Scientist: The target is a flavin reductase like domain-containing protein from Sharpea.

Target sequence: MEFDMNVFDCFVNQALLGVGDKEHFNAMTIGWGALGTMWSKPCCTVYVRHSRYTHELLEDNDIFTVSFFEPKYKKNMVVYGQKSGRDTDKEAISGFTLEKKGEGVGFKEAKKTLVCRKLYKQTLDTKLMPQDIVEKHYPDGNVHDMYIAEVLEIID

Starting minibinder: FDFDETLEEQLEELREEGYSEEFVEDFREFMEFIKKNAPKSFLTPENLKELMDMFIEFLADNDQ

Structure prediction before any mutation:
Amino acid sequence: MEFDMNVFDCFVNQALLGVGDKEHFNAMTIGWGALGTMWSKPCCTVYVRHSRYTHELLEDNDIFTVSFFEPKYKKNMVVYGQKSGRDTDKEAISGFTLEKKGEGVGFKEAKKTLVCRKLYKQTLDTKLMPQDIVEKHYPDGNVHDMYIAEVLEIID
Amino acid sequence: FDFDETLEEQLEELREEGYSEEFVEDFREFMEFIKKNAPKSFLTPENLKELMDMFIEFLADNDQ
């Protein structure tokens, strides 16, 4: 299993988190993440605010995907930043095509897809953060849950 | 509701807030893409506002 992107910036402006099956699917833009080894497994860590619709879908799904795109797809990806898009057909607007990726659902247009199975979730505790981070990212208390997942497959 | 007029107001708002002309032009291109590809019923003042906010959040702030 090889990963050939710079892990310090690979999530920035080029990643979508996808959850669900083709009938009940949602994706959101992400800008944070981590890749590494935990519990002797290749793992991916993602962060999802409680306010996002994707957070609700993660409650009912063990599998999620992280899809990475070439720069030419940036405007297509911004469509998935829509927070109120519960009933919006984002694929119709973006032009992306949903596609089965191992045990998950991703995008035909992605250059790389991580297929992930959740192992652990933790609500971030702002009492454990420097105050400047809390003030910048959590002024209204809308914290992220951190998800640690096993990377089952990397699909190019 | 006038999409083109609203877009011009949004572009000027971005300039007044200090965004570069490159960022402003990227936002124009994004909104023209949306205008071309979205159904007319999606093009509302509320959705255009949300689109501007998420463009800023994704490309400037990286806090999703």

Colleague: Every structure and effect we discuss is a computer prediction, not a measurement.

Scientist: The first trial is F30W, in the binder's second helix. How does it fare?

Colleague: It is predicted to diminish binding. Phe30 rests against the target's Lys75 and Val78, and the larger tryptophan may not fit there. The variant has no reliable pose, so that is an inference.

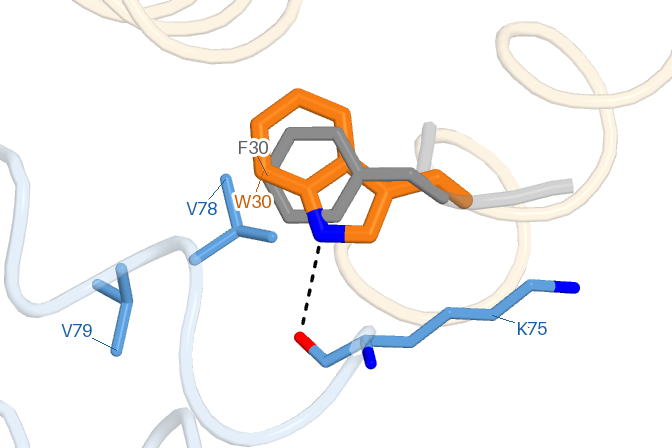
F30W, with the old side chain in gray, the new one in orange and target Lys75, Val78 and Val79 in blue. The close-ups each come from a single predicted structure, whose polar contacts are dashed; the text counts only contacts that most of the models share.

Scientist: What about F58R, in the third helix?

Colleague: The calculation disfavors it. Phe58 lies against target Asn13, Thr29, Met77 and Val78, and its backbone hydrogen-bonds to Asn13. The new pose is uncertain, but a charged arginine probably suits this partly nonpolar patch poorly.

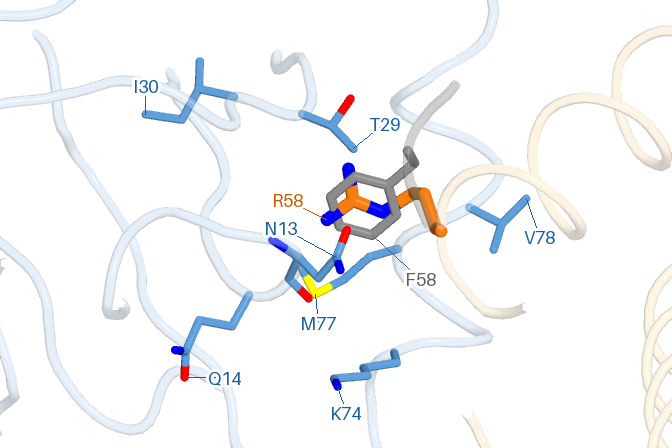
F58R with target Asn13, Thr29, Met77 and Val78.

Scientist: And D63T, in the C-terminal tail?

Colleague: Predicted binding is essentially unchanged. Asp63 forms a salt bridge with target Arg49, while threonine makes no lasting contact, so the bridge seems to contribute little.

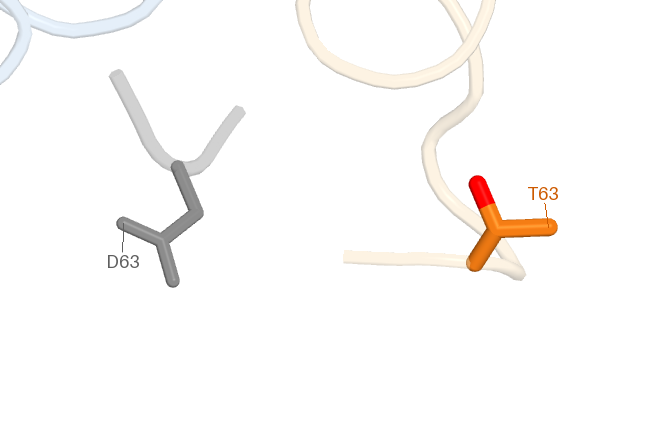
D63T, with the old binder laid onto the new pose and no target residue near enough to draw.

Scientist: What does F42L/F58E do?

Colleague: It is predicted to destabilize the complex severely. Phe42, in a binder loop, normally covers target Gln82, Thr88 and Ile93. Leucine offers less surface there, and glutamate replaces the Phe58 ring with a charge. With no dependable pose and two substitutions, the blame cannot be divided.

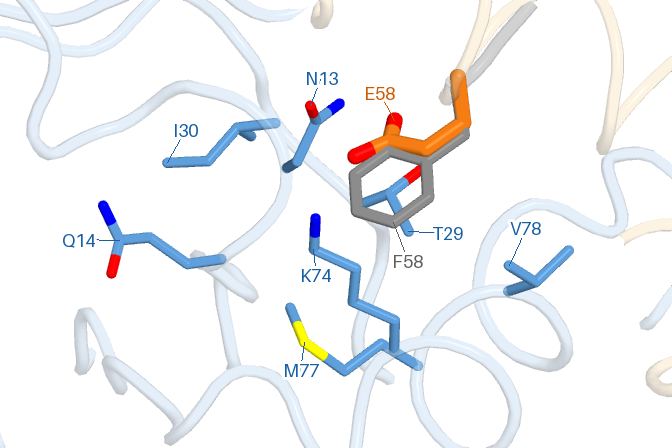
F58E, with the variant laid onto the earlier design's pose, near target Asn13, Thr29, Met77 and Val78.

Scientist: How about M54A/L59F, both in the third helix?

Colleague: That pair is predicted to boost binding greatly and becomes the incumbent. Met54 touches target Val78, Val79, Gly81 and Gln82, whereas alanine touches only Gly81. Phe59 keeps leucine's contact with target Lys74 and adds Val78. Binder Asn62 and Gln64 also gain hydrogen bonds to the backbone of target Gly31. Less bulk at 54 may let the helix settle while the new ring extends the packing, but neither substitution can be credited alone.

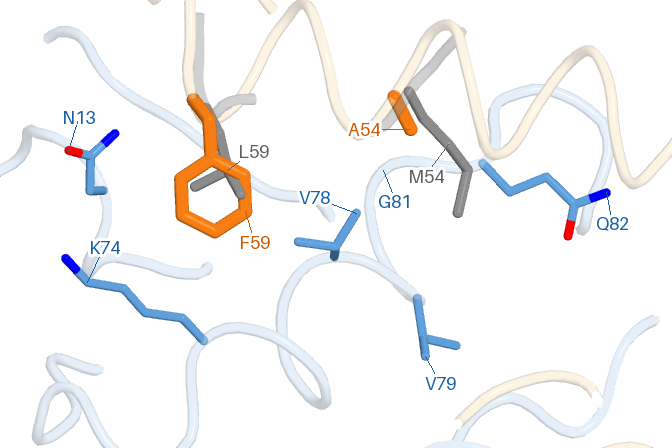
M54A/L59F with target Lys74, Val78, Val79, Gly81 and Gln82.

Scientist: From that incumbent, what happens with A54G/F58W?

Colleague: It is expected to hurt badly. Glycine only grazes target Gly81 and tends to weaken helices. Trp58 keeps most of phenylalanine's neighbors and hydrogen-bonds to the backbone of target Ile30, but loses Lys74, which Phe58 reaches in the incumbent. Binder Glu50 and Asn62 each lose a bond to the target backbone. Either substitution could be responsible.

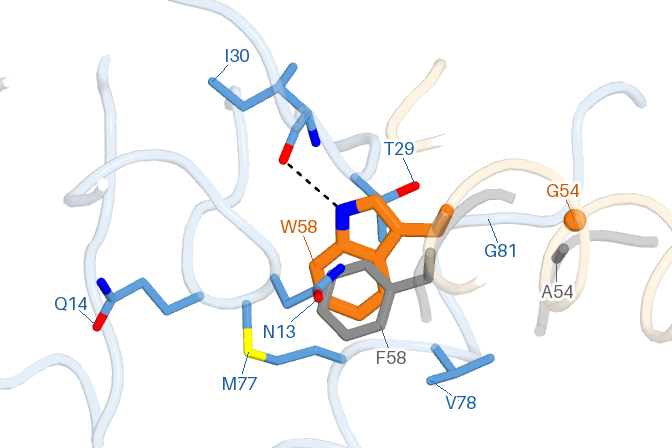
A54G/F58W with target Asn13, Thr29, Ile30, Met77, Val78 and Gly81.

Scientist: And F33M/E50D, in the second and third helices?

Colleague: This pair is disfavored by the calculation. Phe33 spans target Lys75, Asn76 and Ser94, while methionine retains only Asn76. Glu50 hydrogen-bonds to target Gln82 and to both the side chain and backbone of Ser84. Aspartate, one carbon shorter, keeps just the Ser84 side-chain bond, so both positions give something up.

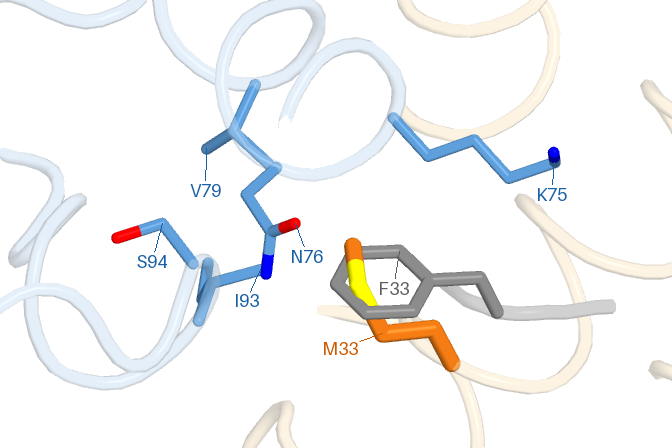
F33M with target Lys75, Asn76 and Ser94.

Scientist: What about A54V by itself?

Colleague: A large drop in binding is predicted. Valine keeps target Gly81 and adds Val78, but binder Glu50 shifts its backbone partner from target Ser84 to Lys83, and binder Gln64 loses its bond to target Gly31. I infer that the branched side chain disturbs a close fit, and valine is also a poorer helix former than alanine.

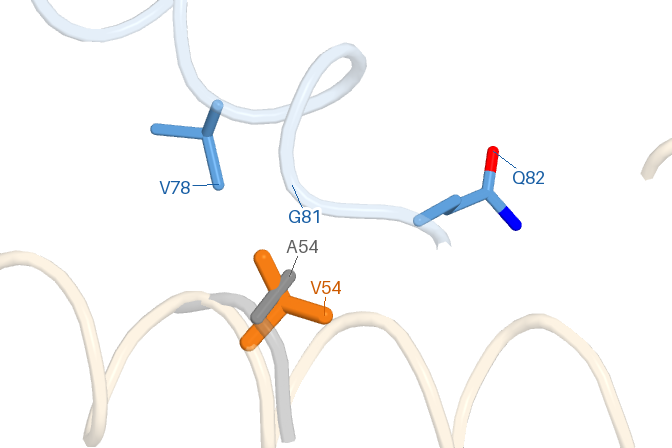
A54V with target Val78, Gly81 and Gln82.

Scientist: How does F58Q compare?

Colleague: It is expected to hurt. Of the ring's target partners, Asn13, Thr29, Lys74, Met77 and Val78, glutamine keeps only Thr29. Even an uncharged polar side chain seems unable to replace that broad, flat surface.

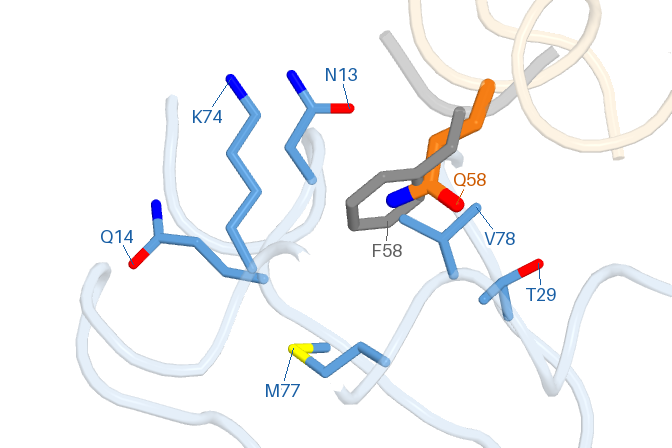
F58Q with target Asn13, Thr29, Lys74, Met77 and Val78.

Scientist: And F59Y?

Colleague: It is predicted to stabilize the complex, so Tyr59 joins Ala54 in the incumbent. Tyrosine still lies against target Lys74, loses Val78 and makes no new hydrogen bond. Its hydroxyl might suit a partly exposed site, but the contacts do not explain the gain.

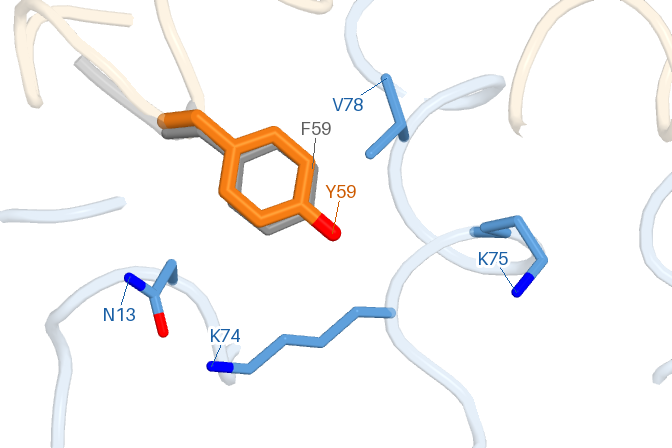
F59Y with target Lys74 and Val78.

Scientist: What does the same exchange do in the loop, as F42Y?

Colleague: There it is predicted to diminish binding. In the incumbent, Phe42 nestles against target Gln82, Asp89 and Ile93. Tyrosine keeps Ile93 and hydrogen-bonds to Gln82, but gives up Asp89, and binder Leu51 leaves target Val79. The new bond apparently does not make up for the lost packing.

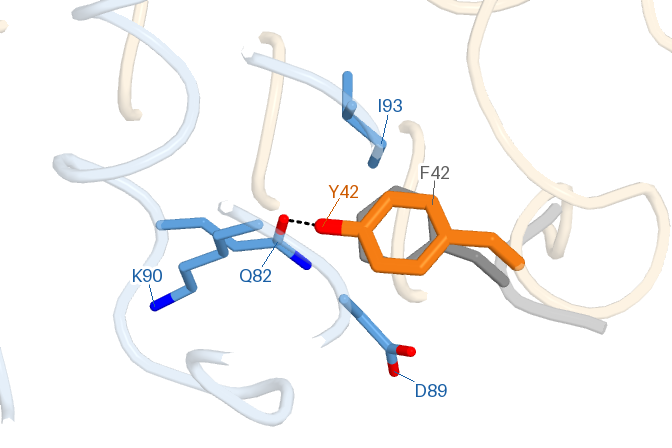
F42Y with target Gln82, Asp89 and Ile93.

Scientist: What about E29L/E50T, in the second and third helices?

Colleague: The calculation strongly disfavors it. Binder Glu29 only brushes target Lys75, and leucine finds no stable partner. Thr50 bonds to target Gln82 but loses both bonds to Ser84. Its short reach is a plausible cause, although this trial does not isolate it.

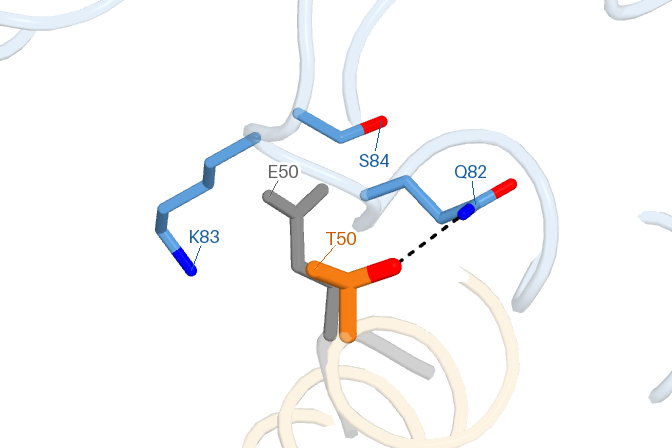
E50T with target Gln82, Lys83 and Ser84.

Scientist: And L51E, in the third helix?

Colleague: Expect it to hurt a great deal. Leu51 sits against target Val79, whereas glutamate merely skims Val78, Val79 and Gln82. A carboxylate beside two valines probably loses water without gaining a partner for its charge.

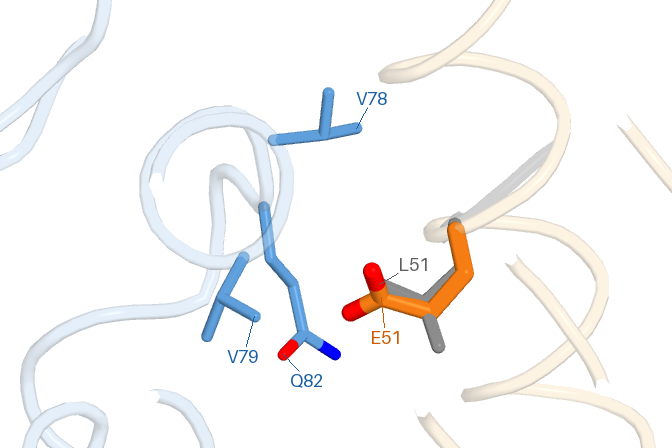
L51E with target Val78, Val79 and Gln82.

Scientist: How does F33I/E50D fare?

Colleague: It is predicted to destabilize the complex sharply. Ile33 keeps target Lys75 but loses Asn76, and Asp50 hardly reaches target Gln82, with none of glutamate's hydrogen bonds. Binder Glu29 gains a salt bridge to target Lys75, which does not rescue the design. Again the two substitutions cannot be separated.

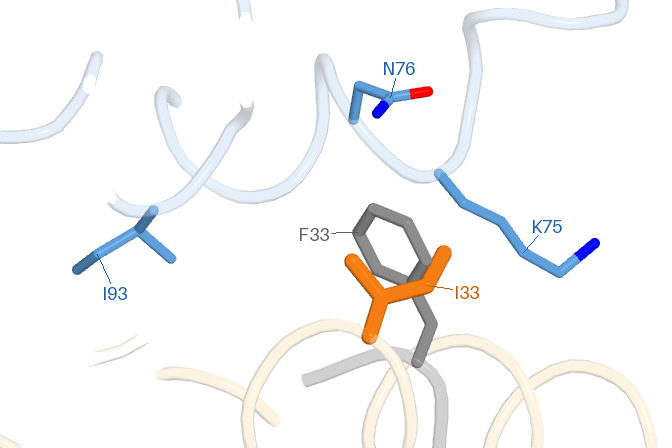
F33I with target Lys75, Asn76 and Ile93.

Scientist: What happens with F30T?

Colleague: It is expected to help, and Thr30 enters the incumbent. Threonine keeps phenylalanine's contacts with target Lys75 and Val78. Further along the helix, binder Phe33 regains target Ser94, binder Ile34 meets target Ile93, and binder Asn37 hydrogen-bonds to the Ile93 backbone. Binder Phe42 and Phe58 lose target Asp89 and Val78, respectively. Less bulk may let the second helix seat better, which would also fit the tryptophan result.

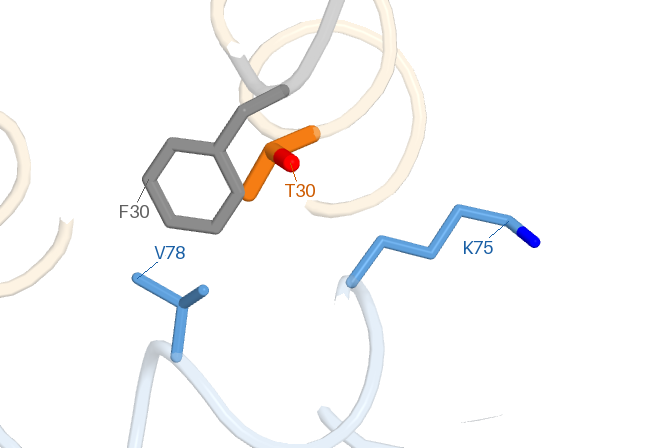
F30T with target Lys75 and Val78.

Scientist: And F58E on its own?

Colleague: It is predicted to diminish binding greatly. Glutamate touches and hydrogen-bonds to target Thr29, but abandons the ring's contacts with Asn13, Lys74 and Met77. Binder Asn62 also loses target Gly31. As with glutamine, a polar group seems a poor trade for aromatic packing.

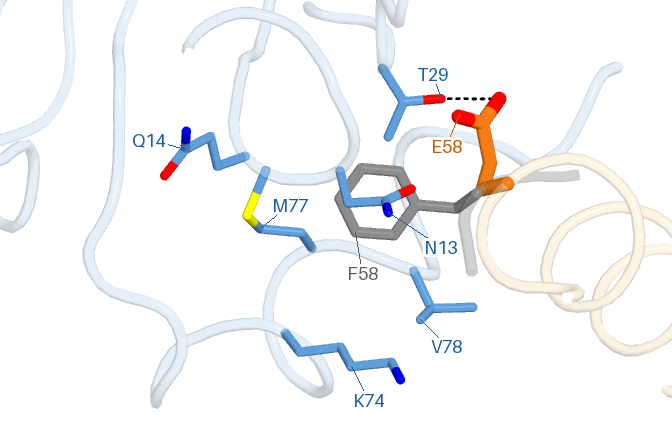
F58E with target Asn13, Thr29, Lys74 and Met77.

Scientist: Which design is best overall?

Colleague: The one carrying F30T/M54A/L59Y. It is predicted to bind far better than the start, with a confidently modelled interface.

Final sequence: FDFDETLEEQLEELREEGYSEEFVEDFRETMEFIKKNAPKSFLTPENLKELMDAFIEFYADNDQ

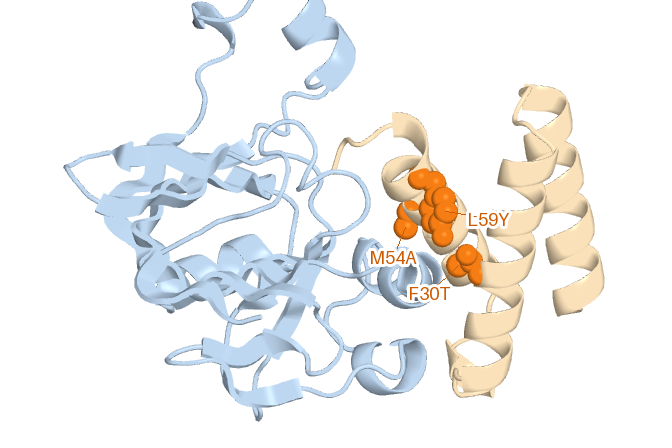
The final complex, with the target in pale blue, the binder in pale orange and the side chains that differ from the start as orange spheres.

Scientist: What does this target want from a binder?

Colleague: The predictions favor close packing along the target's stretch from Lys74 to Gly81. On the binder, that means phenylalanine at 58 against target Asn13, Thr29, Lys74 and Met77, tyrosine at 59 beside target Lys74, and a nonpolar residue at 51 near target Val79. Small side chains do best at two positions: threonine at 30, facing target Lys75 and Val78, and alanine at 54, facing target Gly81.

They also favor keeping binder Phe42 against target Ile93. Binder Phe33 beside target Lys75 and Asn76, and binder Glu50 reaching target Gln82 and Ser84, look worth keeping too, though their substitutions come only in pairs. The salt bridge from binder Asp63 appears dispensable.

The calculation argues against polar or charged residues at 58, glutamate at 51, valine at 54, tryptophan at 30 and tyrosine at 42. An extra contact or hydrogen bond is not expected to help if it disturbs the surrounding fit.